Designing a nanobody against an Orientia tsutsugamushi transposase

The surface our nanobody covers is a patch of hydrophobic and aromatic side chains, mostly on helices, with acidic residues along one edge and a strand and loop beside it. It belongs to a YhgA-like family transposase from Orientia tsutsugamushi, and our sequence may be just one domain of that protein. Every structure and every verdict on binding here comes from computation, not experiment.

Target: MIKKLKHDSLAKTIMSDPVAAQEFLEYYLPTDFKSLIDLSQIKVEQESYIEESLKKKYSDIVYKVATKKHGNAFIYILIEAQSTVDYWTALRLWRYTLLLCERHKKEKTKLPLVYNLVIYNGKEVYNAPRNLWIYLQIQ

Starting nanobody: DVQLVESGGGLVQPGGSLRLSCAASESISSIPVLAWYRQGPGEQRELVAVINKKRRIEYADSVKGRFTISRDNAKNMVYLLMSNLRPEDTAVYYCNRFFRGPWGQGTQVTVSS

Numbering runs sequentially along each chain, without an antibody scheme. At the start, the binder's CDR1 lies against target E23, F24 and Y27, while CDR2 covers target L10, I14, D17 and E23. CDR3 reaches across the hydrophobic patch to target I119, and the framework meets the target loop from N121 to K123. All edits are to the binder, and each design is built on the running best and compared with it.

1. K54→R is predicted to improve binding. The lysine in CDR2 only rests against target E23, whereas arginine also forms a salt bridge with it. Its longer side chain may meet this acidic edge more easily, although the whole pose shifts too, bringing binder P32 and F99 onto target Y28. The edit goes into the running best.

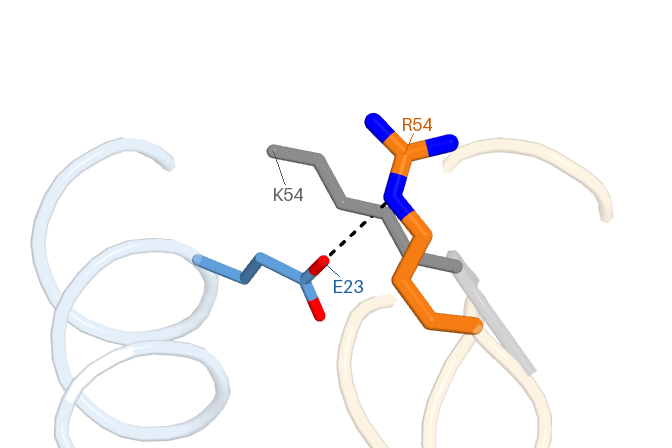
K54→R beside target E23, with the old side chain in gray, the new one in orange and target residues in blue. In every panel, a dashed line is a polar contact in that particular model; the description keeps to bonds found in a majority of the models.

2. V50→I is expected to hurt. This CDR2 valine sits on target I14, and isoleucine adds contact with target L10, but binder P32 loses target Y28. The extra methyl group perhaps disturbs how the rest of the nanobody settles. We keep valine.

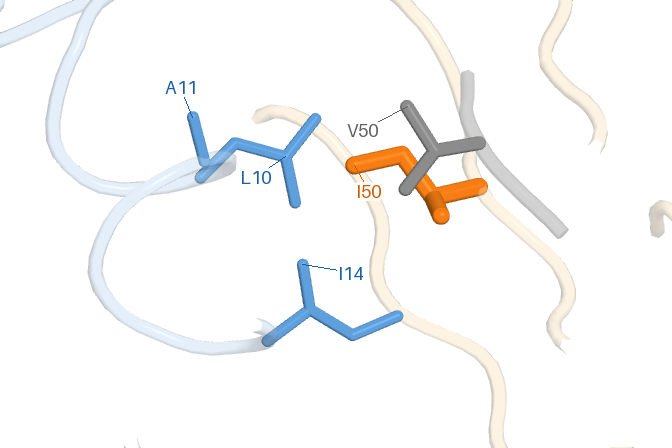
V50→I with target L10, A11 and I14.

3. With V50→T, the nanobody is predicted to bind worse. Threonine still touches target I14, but the pose moves and framework Y37 leaves target N121. Threonine is close to valine in shape, so the likely cost is a hydroxyl in hydrophobic surroundings. Valine stays.

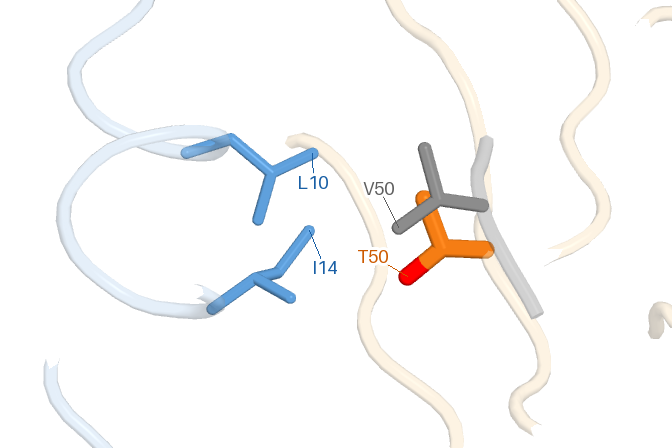
V50→T with target L10 and I14.

4. N52→T is predicted to be helpful. The CDR2 asparagine only grazes target A20 and E23, while threonine settles against target I14, plausibly through its methyl group. Elsewhere, binder F98 gains target F24 as F99 loses F24 and Y28, and framework Q44 gains a hydrogen bond to the backbone of target S83. We carry the edit forward.

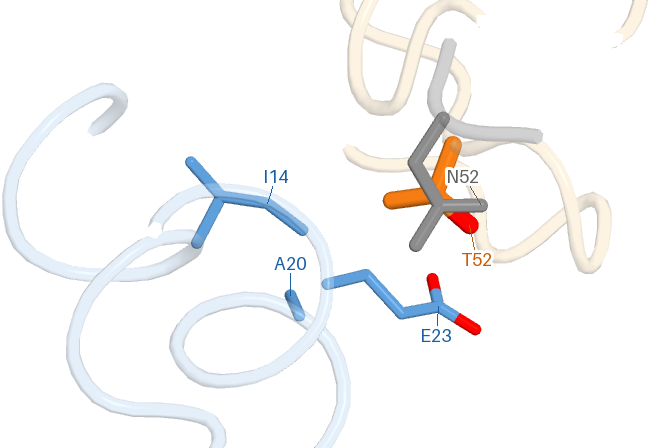
N52→T with target I14, A20 and E23.

5. Together, I31→L/V33→L/K53→R are expected to help. In CDR1, positions 31 and 33 go from brushing target Y27 and F24, respectively, to packing against them. In CDR2, arginine adds a salt bridge to target E23, which lysine merely touched. Leucines on aromatic rings and a positive charge by an acid all make chemical sense, but we cannot divide the credit. All three join the running best.

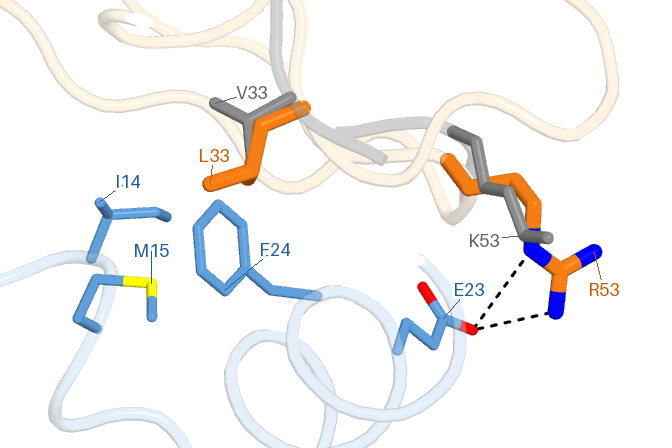
V33→L/K53→R with target I14, M15, E23 and F24.

6. R100→G is predicted to bind better. The CDR3 arginine lies against target Y28, and glycine makes no lasting contact at all. However, neighboring binder F99 now reaches target F24 and Y28, giving up N121, and framework Y37 returns to target N121. Removing the side chain may give the loop room or flexibility to seat its phenylalanine among the aromatic rings. Glycine is kept.

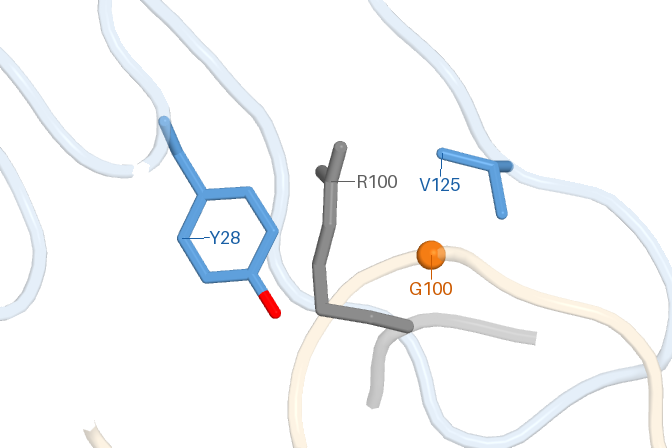
R100→G with target Y28 and V125.

7. T52→V is predicted to impair binding. Valine keeps the contact with target I14 and adds A20 and E23, yet binder V50 comes off target I14 and binder R54 off target V19. A methyl in place of the hydroxyl may crowd this partly polar spot at its neighbors' expense. Threonine remains.

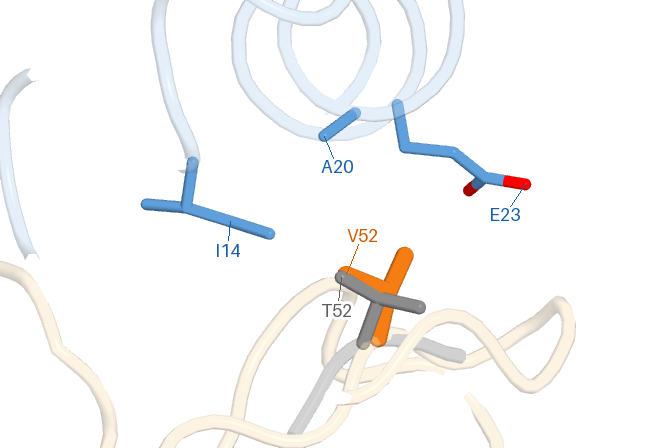
T52→V with target I14, A20 and E23.

8. L33→I is predicted to be harmless, with no clear gain. Leucine packs against target I14 and F24, while isoleucine only skims them and M15. Binder F99 picks up target L117 and framework E46 picks up target H7, which may compensate. We stay with leucine.

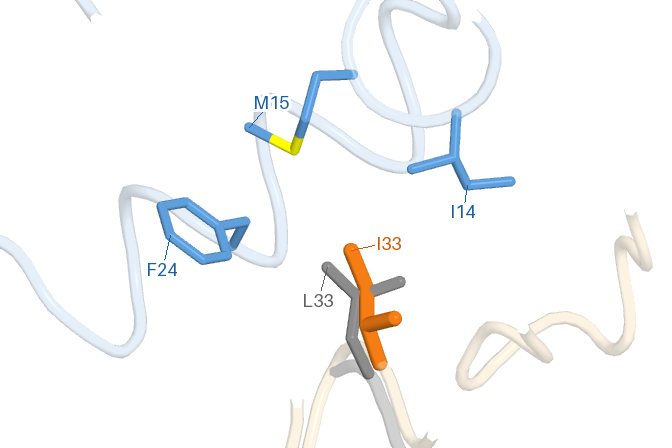
L33→I with target I14, M15 and F24.

9. L33→V/V50→R/R97→N is predicted to be very harmful. No reliable pose emerges, so there are no new contacts to read. Beforehand, binder L33 and V50 between them cover target L10, I14 and F24, while R97 in CDR3 hardly reaches target Y28. A long, charged side chain at position 50 is a reasonable suspect on such a hydrophobic surface, but it is not tested alone. None of the edits is kept.

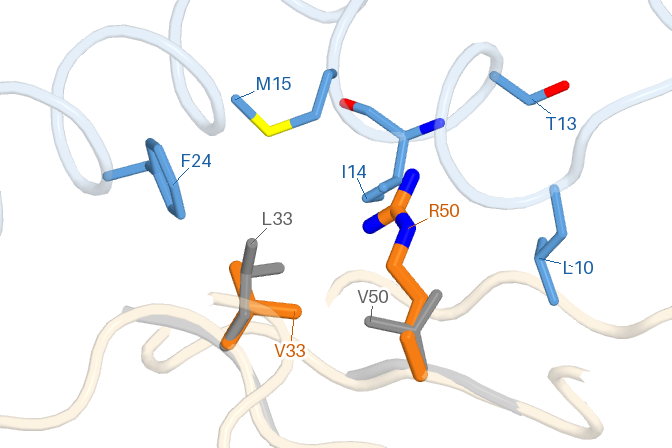
L33→V/V50→R laid onto the earlier design's pose, with target L10, T13, I14, M15 and F24.

10. Y59→D leaves predicted binding about the same. Both side chains make only glancing contact with target L10, so this CDR2 position is probably too peripheral for size or charge to matter much. The running best is unchanged.

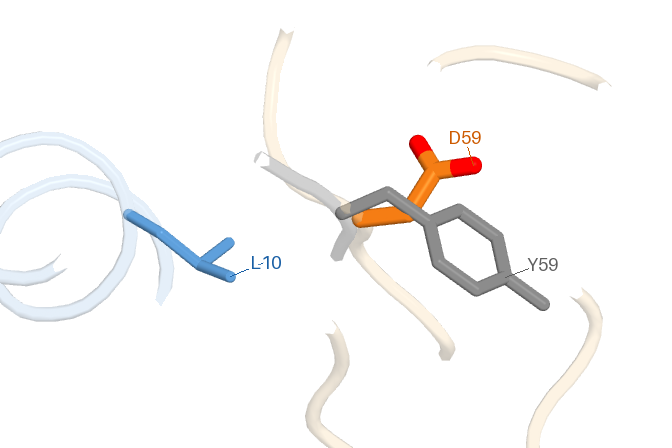
Y59→D with target L10.

11. R56→K is expected neither to help nor to hurt. In CDR2, lysine reproduces arginine's packing on target I14 and D17, along with its salt bridge to D17. Either long, positively charged side chain seems to serve, and arginine stays.

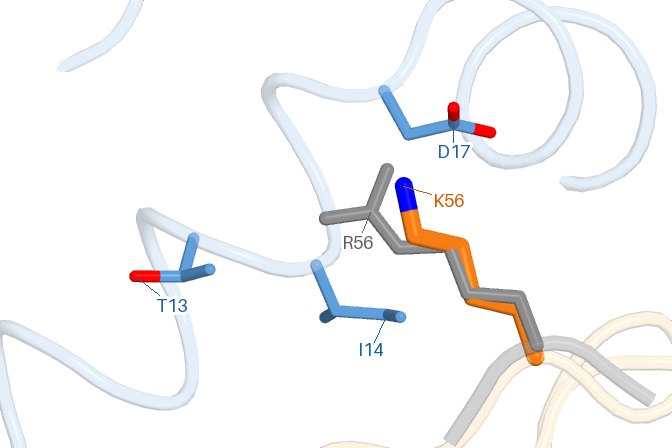
R56→K with target T13, I14 and D17.

12. For R54→Y, binding is predicted to hold steady. Tyrosine loses the salt bridge to target E23 but still lies against target V19 and E23. This refines our reading of design 1: a large side chain covering this edge may matter as much as the charge. We retain arginine.

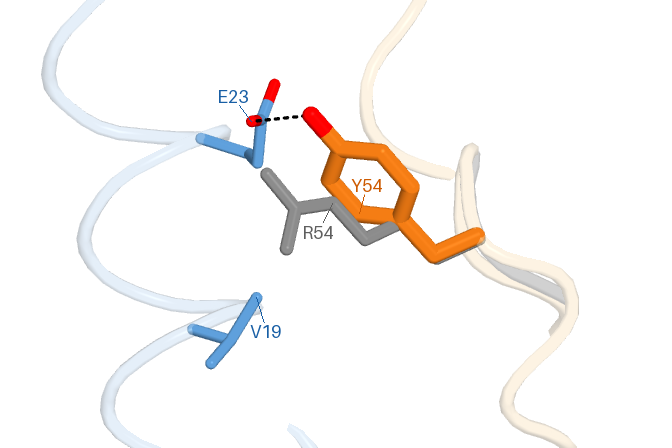
R54→Y with target V19 and E23.

13. I28→L/P32→G/F98→L is predicted to bind worse. Position 28 in CDR1 has no steady contact either way. Glycine gives up proline's packing on target E23, F24, Y27 and Y28. In CDR3, leucine loses phenylalanine's hold on target A11, I14, M15, F24 and I119, making only a backbone hydrogen bond to target Y28. New backbone hydrogen bonds from binder R53 and R54 to target E23 apparently cannot replace so much packing. The edits are dropped.

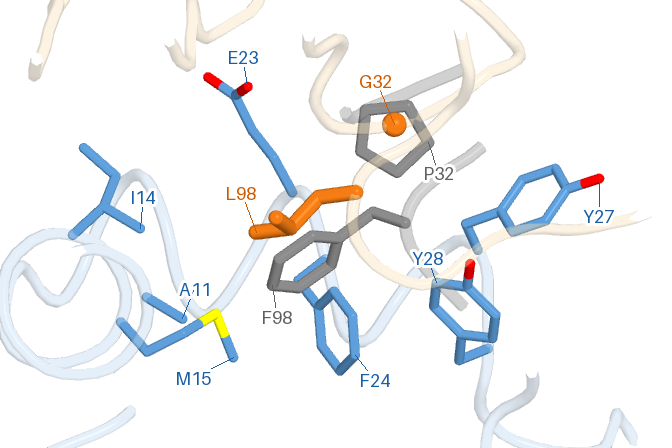
P32→G/F98→L with target A11, I14, M15, E23, F24, Y27 and Y28.

14. T52→S/Y59→T/F99→I is predicted to be harmless overall. Serine lets go of target I14, and position 59 stays at the fringe of target L10. Isoleucine keeps target F24 and Y28 but loses I119 and the backbone hydrogen bond to Y28. The contacts do not explain why these losses cost so little. The running best stands.

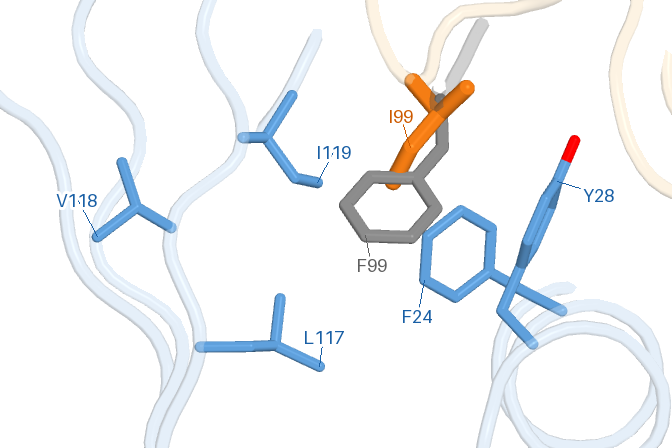
F99→I with target F24, Y28, L117, V118 and I119.

15. S30→R/L31→F/T52→K is expected to hurt badly, and gives no dependable pose. In the running best, S30 in CDR1 brushes target Y27, binder L31 packs against that ring, and binder T52 sits on target I14. All three replacements are larger, so crowding is plausible, though we cannot single out a cause. We discard them.

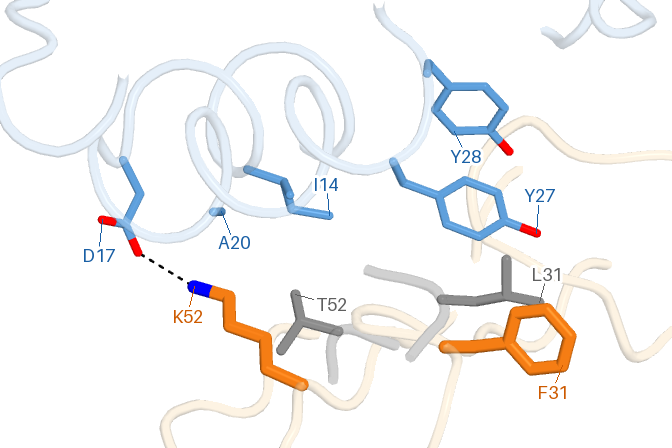
L31→F/T52→K with target I14, D17, A20, Y27 and Y28.

16. S30→T/L31→V/G100→S is predicted to impair binding. Position 30 remains marginal, and the shorter valine hardly reaches target Y27. Serine grazes target Y28, while binder F99 loses target F24 and Y28 and gains Y120. That echoes the arrangement with arginine at 100, though either the valine or the serine could be responsible for the decline. Nothing is carried forward.

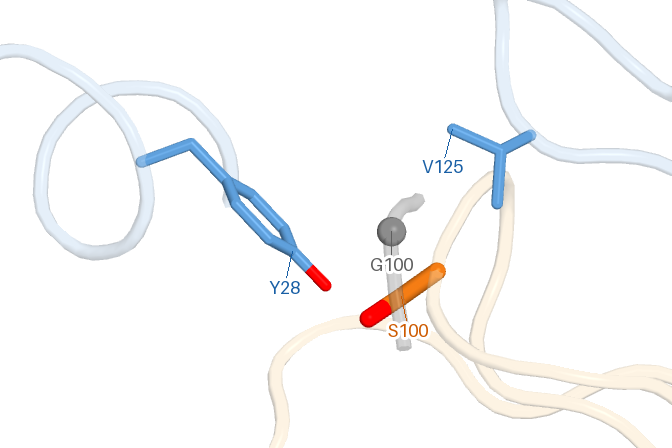
G100→S with target Y28 and V125.

17. On its own, P32→G is predicted to bind far worse. Proline's contacts with target E23, F24, Y27 and Y28 shrink to a faint touch on E23, and binder L31, Y37 and V50 each lose a contact too. The ring probably both fills this space and holds CDR1 in shape. This edit could account for the decline in design 13, although why that combination suffers less is unclear. Proline stays.

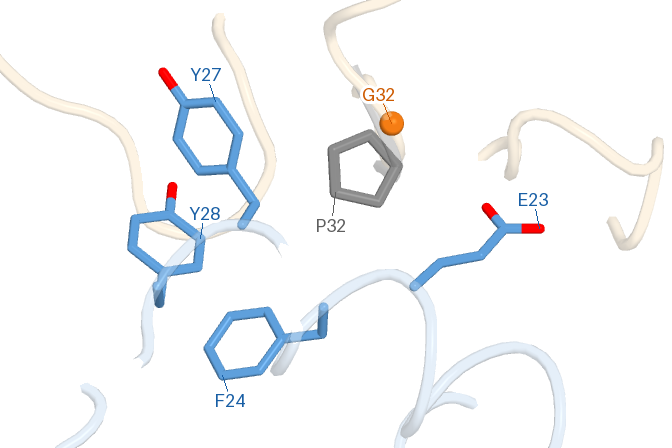
P32→G with target E23, F24, Y27 and Y28.

18. L31→D/Y59→F/G100→D is predicted to be harmful. Aspartate at 31 loses most of the contact with target Y27, and position 59 still only skims target L10. Aspartate at 100 lies against target Y28, which binder F99 again loses. Both aspartates put charge beside aromatic rings, a likely mismatch, but their effects cannot be separated. These edits are set aside.

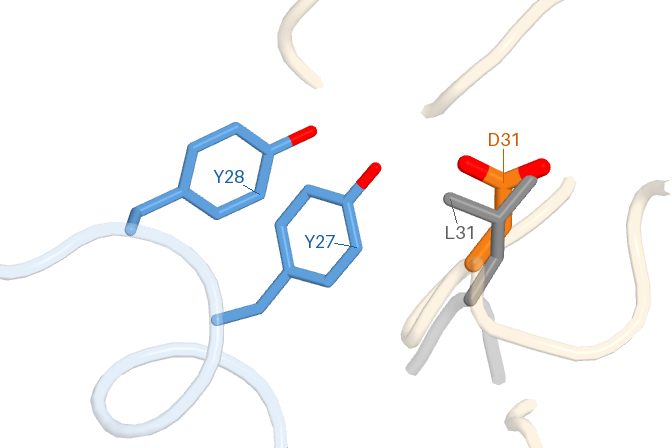
L31→D with target Y27 and Y28.

The best design overall is design 6, carrying I31→L/V33→L/N52→T/K53→R/K54→R/R100→G. It is predicted to bind far better than the starting nanobody, and its modelled interface is confident.

Final nanobody: DVQLVESGGGLVQPGGSLRLSCAASESISSLPLLAWYRQGPGEQRELVAVITRRRRIEYADSVKGRFTISRDNAKNMVYLLMSNLRPEDTAVYYCNRFFGGPWGQGTQVTVSS

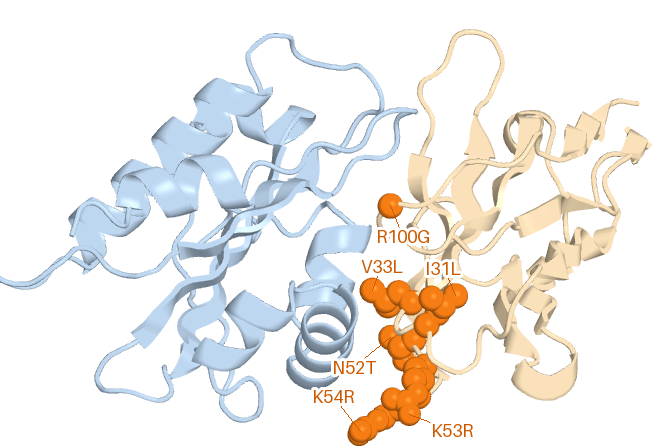
The final complex, with the target in pale blue, the binder in pale orange and side chains that differ from the start as orange spheres.

So what does this target want? The predictions favor close-fitting hydrophobic side chains over its central patch. The clearest cases are binder P32 against target F24, Y27 and Y28, and binder V50 on target L10 and I14. Leucine or isoleucine serves at 33, and a small residue at 52, with threonine preferred to valine or asparagine. Binder L31 on target Y27 and F98 across the patch also look worth keeping, though they are only tested in combinations. Glycine at 100 appears to let binder F99 reach target F24 and Y28.

Along the acidic edge, the predictions favor arginine or lysine at 56 for target D17, and arginine or tyrosine at 54 for target V19 and E23. Arginine at 53 fits there too, while position 59 seems tolerant. They argue against removing the proline, making position 50 larger or more polar and, less certainly, putting bulk at 52, charge at 31 or a side chain back at 100.